A tyrosine on a helix near the end of the chain marks this binding site, with methionine, alanine and leucine side chains along the following turns. The target is a DUF4160 domain-containing protein from Senegalimassilia, and the binder is a 77-residue minibinder that meets it with two helices.

Target sequence: MGMTPIYFREGGLAFGWFSNESGEPAHVHVFKGKDRSTSAKFWLNEDGPELAHNKARLSDRELRIAYAHINANRYRLMARWLSQFGA

Starting binder: QKLSKETKKEEIKSLIKQFKKILGPFDKHLKKYRAELKKDDGSKAKKKKIAKRIEKIENNKERAKKFIKMLKKKLSQ

Here is the predicted structure of the unmutated complex.
Amino acid sequence: MGMTPIYFREGGLAFGWFSNESGEPAHVHVFKGKDRSTSAKFWLNEDGPELAHNKARLSDRELRIAYAHINANRYRLMARWLSQFGA
Amino acid sequence: QKLSKETKKEEIKSLIKQFKKILGPFDKHLKKYRAELKKDDGSKAKKKKIAKRIEKIENNKERAKKFIKMLKKKLSQ
């Protein structure tokens, strides 16, 4: 079980979850650099990722890059989320 | 290249297996919570919490089934 390291990194972005999250719809957090205190959050909708908030203040370019990587990995991300938080 | 296409299909098969593997624990939790909900020994607040947990798991089970269906369709293309 436990939170695993990020599935991938791209341009200083990391993708994952806070260890104590619960009760929310399926999602993934995007972290910039080494800072894990803030994130950009994307919902894992059936038809693709949807930006929920951008508290990490990613640029529009960084958000587009994050979207593309989340979309490309959406099935693996969803399976992981369901395994950790779905019950 | 052809190796990358075959690797993609193996990844899709692995994902289908992962989603199917999630369903067993969900059914086990549902059985447990449904039995707990039927007991006449909990408060109204406790029973409401259990019912909400059941709904969450049922919804996530349907979501997993939808992903399996979509992945099987991609595998057949």
């Amino acid at each position: 079980m436990g939170m695993t390291p990020i599935y991938f990194r791209e341009g200083g972005l990391a993708f994952g979850w806070f260890s104590n999250e619960s009760g929310e719809p399926a999602h993934v957090h995007v972290f910039k650099g080494k800072d894990r205190s803030t994130s950009a959050k994307f919902w894992l909708n059936e038809d693709g990722p949807e930006l929920a908030h951008n508290k990490a203040r990613l640029s529009d370019r960084e958000l587009r890059i994050a979207y593309a990587h989340i979309n490309a990995n959406r099935y693996r991300l969803m399976a992981r989320w369901l395994s950790q938080f779905g019950a | 290249q052809k190796l990358s296409k075959e690797t993609k299909k193996e990844e899709i098969k692995s994902l289908i297996k992962q989603f199917k593997k999630i369903l067993g624990p969900f059914d086990k939790h549902l059985k447990k919570y449904r039995a707990e909900l039927k007991k006449d020994d909990g408060s109204k607040a406790k029973k409401k919490k259990i019912a909400k947990r059941i709904e969450k798991i049922e919804n996530n089970k349907e979501r997993a089934k939808k992903f399996i269906k979509m992945l099987k369709k991609k595998l057949s293309q």

Every structure and binding outcome here comes from computation, and none from experiment. Each mutant is compared with the parent sequence, the best design up to that point. Mutations are always in the binder.

## Mutant 1

Binder F19, in helix 1, rests against target Y75, M78, A79 and L82. In helix 2, R53 grazes target A87, while N60 touches target L82 and hydrogen-bonds to the G86 backbone. What do F19->R, R53->Q and N60->G do?

Result: Predicted affinity falls sharply, and the mutant cannot be placed reliably on the target. A charge on a hydrophobic patch and a helix-loosening glycine are both plausible causes.

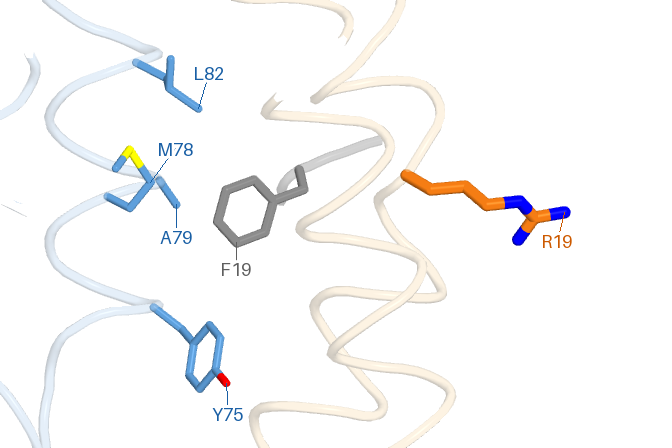
F19->R laid onto the parent's pose near target Y75, M78, A79 and L82, with the old side chain gray, the new one orange and target residues blue. In every panel, a dashed line is a polar contact in that particular model; some don't hold up in repeat predictions, and the text doesn't count them.

## Mutant 2

Binder E11 brushes target R76, while F19 and F67 both reach target Y75 and M78. How does a mutant with E11->Y, F19->K and F67->V fare?

Result: It is predicted to bind far more weakly, with no dependable binding position. Losing both aromatic rings probably strips the cover from this nonpolar surface, though no mutation is tested alone.

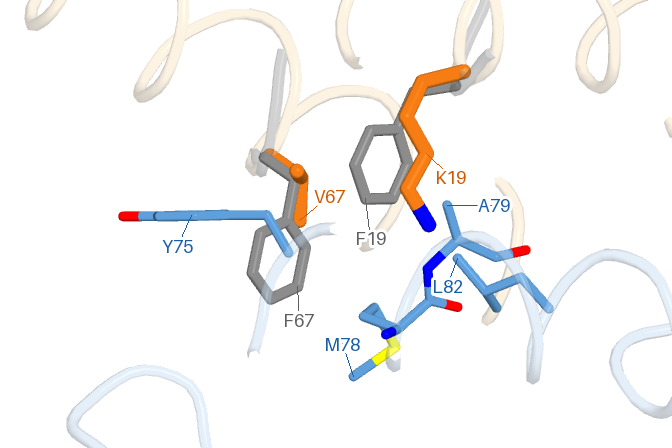
F19->K and F67->V laid onto the parent's pose, with target Y75, M78, A79 and L82.

## Mutant 3

In binder helix 2, L71 lies against target Y75, M70 only skims it, and R53 is at the edge of target A87. What follows from R53->F, M70->Q and L71->Y?

Result: The modelled interaction gets much weaker. No trustworthy complex emerges, so contacts cannot show which mutation is responsible.

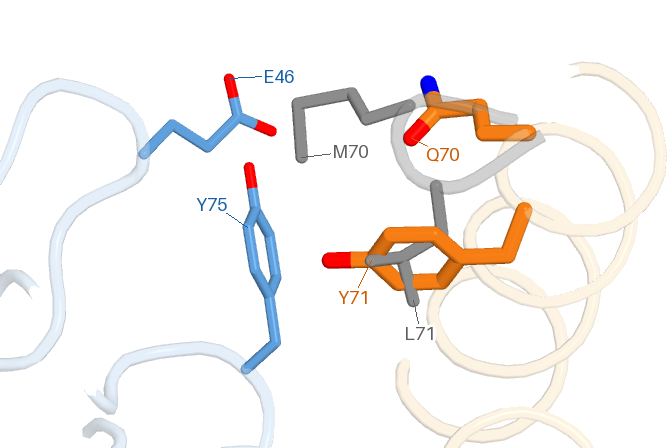
L71->Y and M70->Q with target E46 and Y75.

## Mutant 4

Binder Q18 has only glancing contact with target A79. Does Q18->V change anything?

Result: Predicted affinity stays about level, and the parent is kept. Valine is just as marginal, suggesting a position outside the main interface. Elsewhere, binder K66 gains a salt bridge to target E46, and binder K74 leaves target Y75.

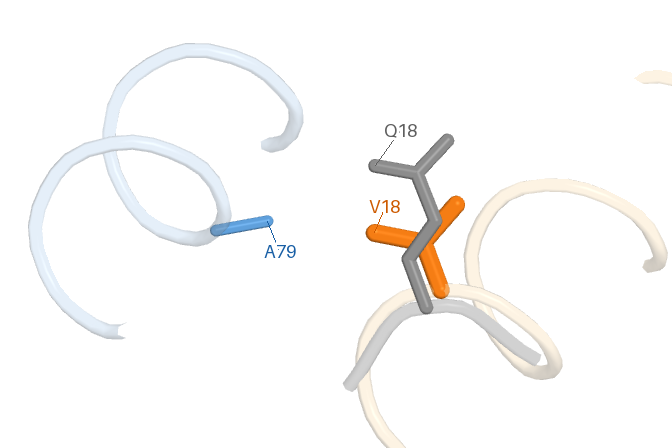
Q18->V beside target A79.

## Mutant 5

Binder F26 covers target L82, G86 and A87, F67 meets target Y75 and M78, and Q18 skims target A79. What is the effect of Q18->D, F26->V and F67->M?

Result: Predicted binding hardly changes, and the parent stays. V26 only grazes target G86 and A87, and M67 keeps just Y75. New contacts from binder K56 to target G23 and from binder N60 to target W81 may offset the losses.

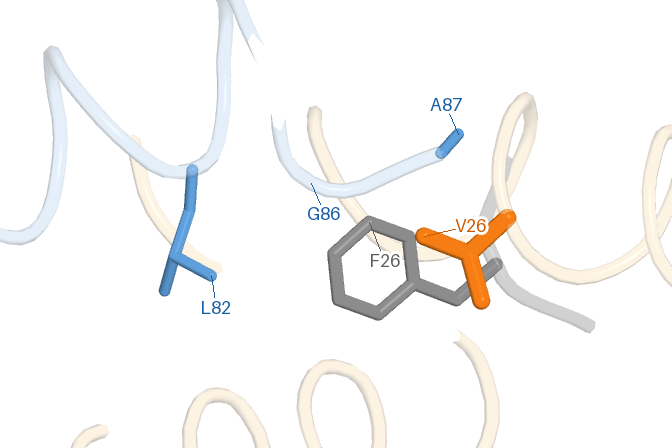
F26->V with target L82, G86 and A87.

## Mutant 6

Binder L15 touches target Y75 and R76, I57 touches target A87, and L71 touches target Y75. How do L15->T, I57->T and L71->F compare?

Result: The modelled interaction is about as strong as before, so none is kept. T15 retains only a trace of contact with target Y75, while T57 and F71 keep their predecessors' partners. These positions appear to allow some variation.

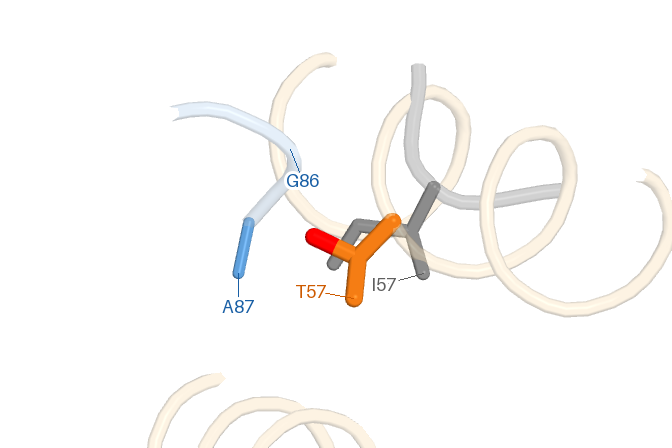
I57->T with target G86 and A87.

## Mutant 7

Binder I57 sits against A87, the target's last residue. What happens with I57->Y?

Result: The mutation is predicted to impair binding. Yet tyrosine touches both target G86 and A87 and hydrogen-bonds to the A87 backbone, so the contacts do not explain the loss. The ring may be too bulky for a spot that accepts isoleucine or threonine.

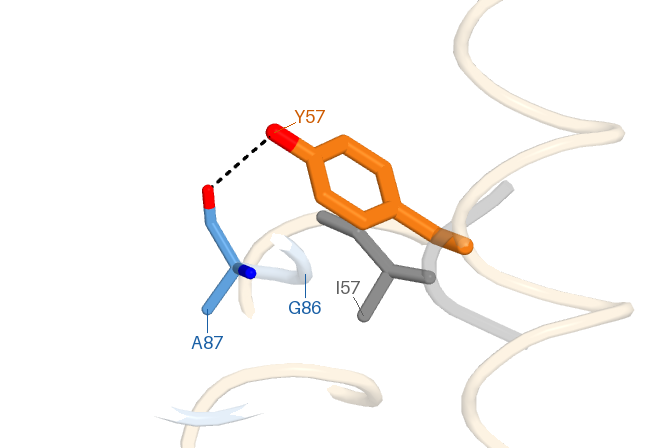
I57->Y with target G86 and A87.

## Mutant 8

Binder R63, in helix 2, lies against target M78. What does R63->L do?

Result: Predicted affinity rises, and this mutant becomes the parent sequence. Leucine keeps the M78 contact, binder N60 now reaches target W81, and binder K66 forms a salt bridge with target E46. Both additions have appeared without benefit in earlier mutants, so the likelier reason is that leucine suits the nonpolar methionine better than a charged residue does.

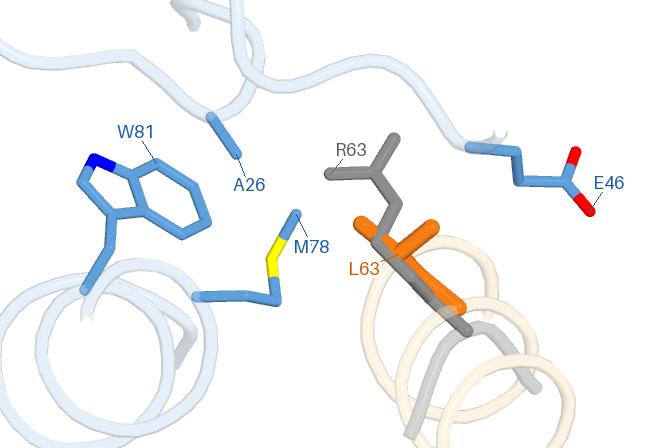
R63->L with target A26, E46, M78 and W81.

## Mutant 9

In this parent, binder F19 spans target Y75, M78, A79 and L82, F67 meets target E46, Y75 and M78, and I57 meets target A87. What comes of F19->A, I57->T and F67->R?

Result: The modelled interaction gets far weaker, and the binder's placement becomes uncertain. I57->T was tolerated in mutant 6, which points toward the loss of the two phenylalanines.

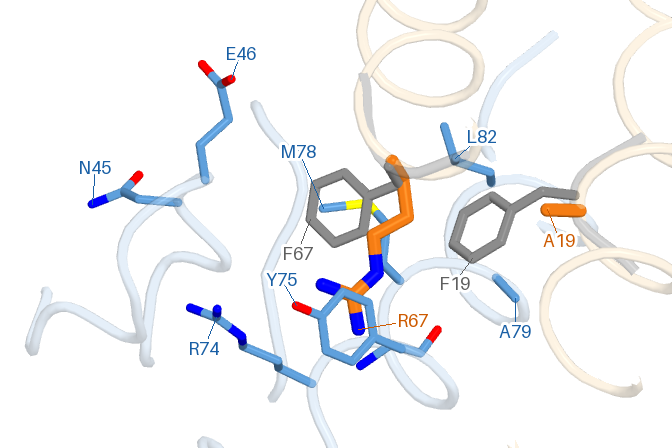
F67->R and F19->A laid onto the parent's pose, with target residues including E46, Y75, M78 and L82.

## Mutant 10

Binder E11 skims target R76, F26 covers target L82, G86 and A87, and F67 touches target E46, Y75 and M78. How does the parent respond to E11->I, F26->V and F67->M?

Result: The combination is predicted to impair binding severely. Neither I11 nor V26 holds a lasting contact, M67 loses target E46, and binder K56 loses a hydrogen bond to the target A87 backbone. F26->V and F67->M were tolerated in mutant 5, so the difference may lie in I11, the absence of D18, or the changed parent.

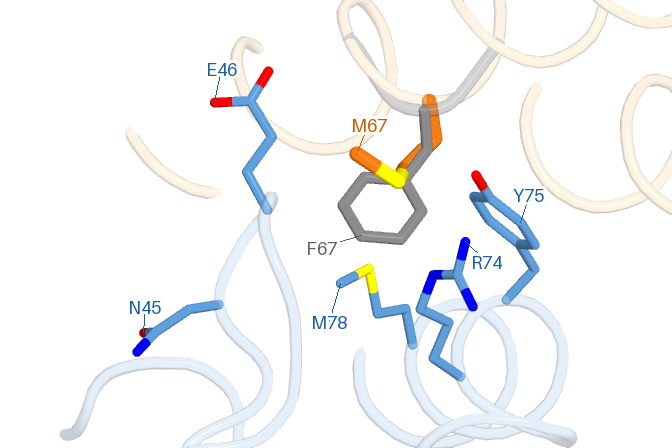
F67->M with target N45, E46, R74, Y75 and M78.

## Mutant 11

Binder P25 has no stable target contact. K56 touches target G86 and hydrogen-bonds to the F85 and A87 backbones, and F67 meets target E46, Y75 and M78. What do P25->N, K56->W and F67->W bring?

Result: This mutant is predicted to bind more tightly, and all three mutations pass into the parent sequence. W56 spreads over target G23, E24 and W81 and keeps the F85 hydrogen bond. W67 lies against target R74, Y75 and M78, while binder F19 gives up Y75. The broad indole rings probably bury more surface. N25 stays off the target, though replacing proline could steady helix 1. The individual contributions are unresolved.

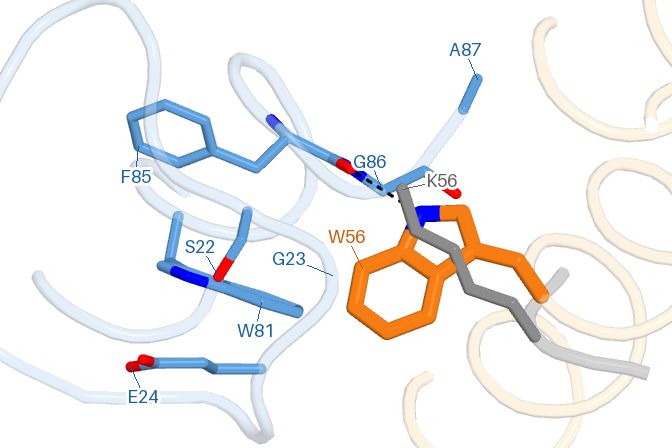
K56->W with target residues including G23, E24, W81 and F85.

## Mutant 12

Binder I22 contacts target A79 and L82, W67 covers target R74, Y75 and M78, and binder K74 leans on target Y75. Where do I22->M, W67->V and K74->L leave the design?

Result: Predicted affinity falls. M22 adds target S83 and L74 keeps target Y75, but V67 reaches only Y75, and binder L63 loses target M78. Valine is probably too small to replace the ring, leaving the methionine less covered.

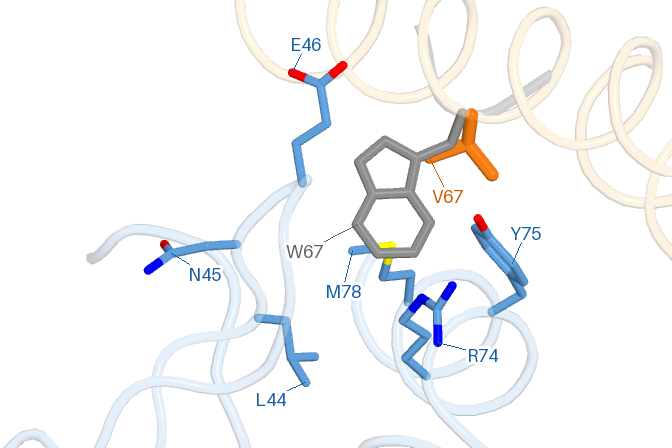
W67->V with target residues including R74, Y75 and M78.

## Mutant 13

Binder R53 now touches target A87 and hydrogen-bonds to its backbone. L63 meets target M78, and M70 meets target E46 and Y75. What is the outcome of R53->Q, L63->V and M70->Y?

Result: The modelled interaction gets much weaker. Q53 merely brushes target F85, and V63 still touches M78. Y70 adds target D47 and a hydrogen bond to target R74, but binder E11 and L15 lose target R76, and binder F26 loses target G86. The larger tyrosine or the shorter, less helix-friendly valine may shift the whole binder.

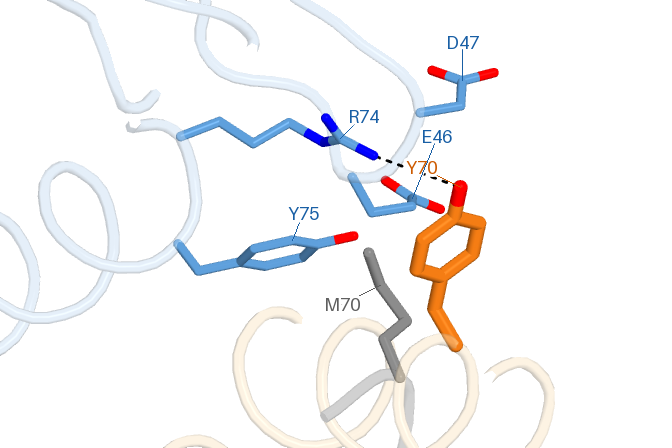
M70->Y with target E46, D47, R74 and Y75.

## Mutant 14

Binder N60 fits against target W81, L82 and G86 and hydrogen-bonds to the G86 backbone. Q18 grazes target A79, and binder K74 touches target Y75. How do Q18->E, N60->F and K74->Q fare?

Result: The mutant is predicted to bind more weakly. E18 settles against target A79 and Q74 hydrogen-bonds to target Y75, but F60 loses W81 and the backbone hydrogen bond. Binder W56 also loses target W81 and F85, and I57 leaves target A87. Phenylalanine cannot replace asparagine's side-chain hydrogen bonding and probably crowds its neighbours.

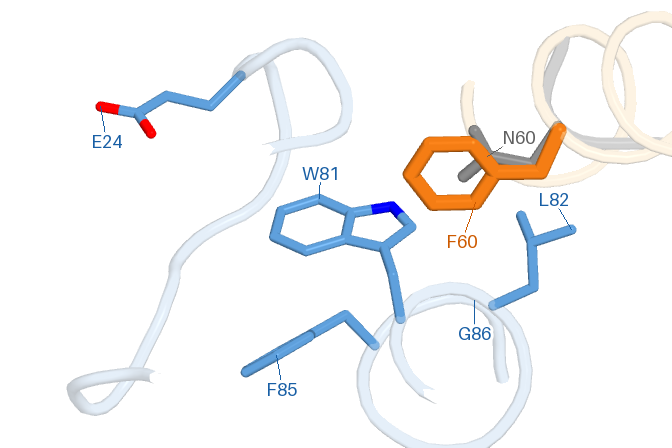
N60->F with target E24, W81, L82, F85 and G86.

## Mutant 15

In the current parent, binder E11 forms a salt bridge with target R76. What does E11->Q do?

Result: Predicted affinity is essentially unchanged, and the parent is retained. Glutamine makes no persistent contact, so the salt bridge seems to contribute little, as is common for charge pairs exposed to water.

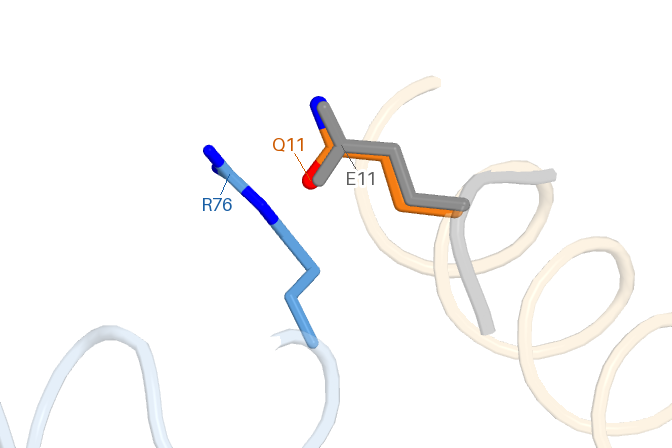
E11->Q beside target R76.

## Mutant 16

Binder F19 rests on target M78, A79 and L82, A64 just reaches target L82, and binder K74 touches target Y75. What follows from F19->V, A64->I and K74->M?

Result: Predicted affinity drops steeply, and no reliable complex forms in the model. Every replacement of F19 has ended this way, which suggests that even a hydrophobic substitute needs more bulk than valine. F19 is never changed alone, however, and crowding by I64 may contribute.

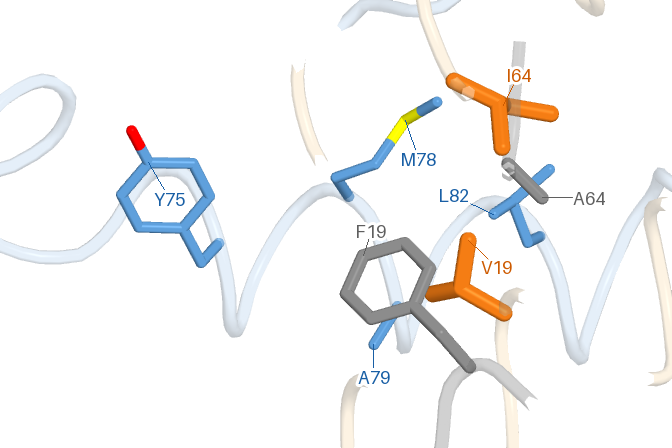
F19->V and A64->I laid onto the parent's pose, with target Y75, M78, A79 and L82.

## Mutant 17

Binder I22 touches target A79 and L82, R53 contacts and hydrogen-bonds to target A87, and binder K74 touches target Y75. What is the effect of I22->L, R53->Q and K74->E?

Result: The modelled interaction holds roughly steady, and the parent stays. L22 adds target S83, and Q53 keeps the backbone hydrogen bond. Binder E74 gains a salt bridge with target R74 and a hydrogen bond to Y75, with no net benefit. R53->Q now seems unlikely to be the sole cause of the losses in mutants 1 and 13.

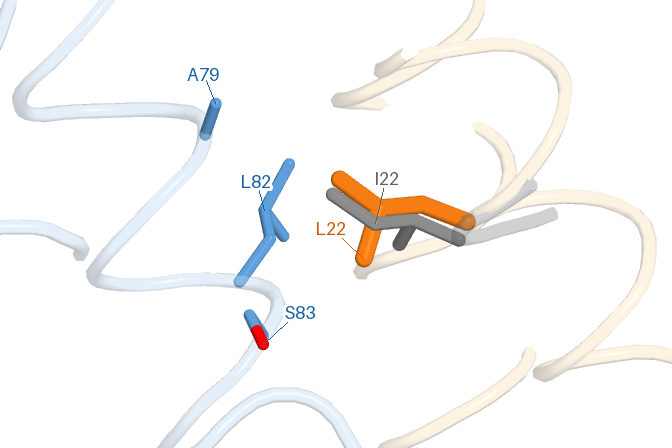
I22->L with target A79, L82 and S83.

## Mutant 18

Binder F26 covers target L82, G86 and A87. How does F26->M compare?

Result: Predicted binding is about the same, and the mutation is not kept. Methionine loses A87 but holds L82 and G86, so a long nonpolar side chain appears sufficient here.

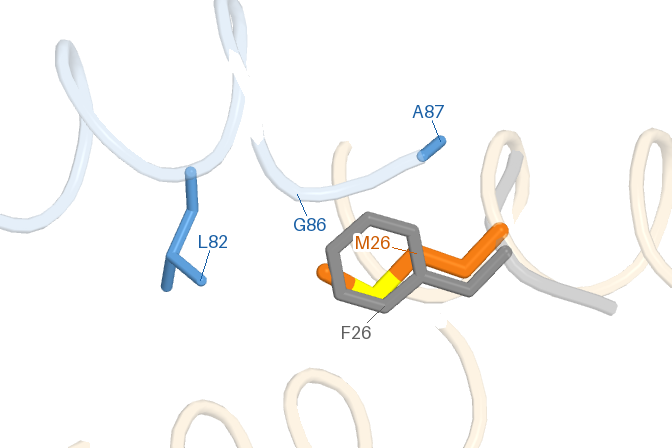
F26->M with target L82, G86 and A87.

## What this target wants

The best design is mutant 11, which carries P25->N, K56->W, R63->L and F67->W. Its interface is modelled with confidence, and it is predicted to bind far more tightly than the starting binder.

Final binder: QKLSKETKKEEIKSLIKQFKKILGNFDKHLKKYRAELKKDDGSKAKKKKIAKRIEWIENNKELAKKWIKMLKKKLSQ

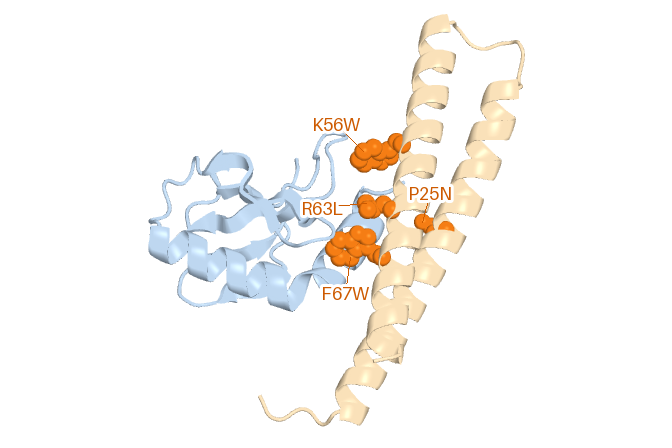
The final complex, with the target pale blue, the binder pale orange and side chains that differ from the start as orange spheres.

The predictions favor hydrophobic cover along target Y75, M78, A79 and L82. On the binder, that means phenylalanine at 19, an aliphatic residue at 22, leucine rather than arginine at 63, and a large aromatic at 67. Only the preference at 63 is shown by a single mutation.

Around target W81 and the chain's end, they favor tryptophan at binder position 56, asparagine at 60 to hydrogen-bond to the G86 backbone, and phenylalanine or methionine at 26. Binder positions 11, 18 and 74 accept some variation, and salt bridges there bring no clear predicted gain.

The predictions argue against tyrosine at binder position 57. Less directly, since these changes come in combinations, they disfavor small or charged residues at 19, valine or arginine at 67, glycine or phenylalanine at 60, and valine at 63 paired with tyrosine at 70.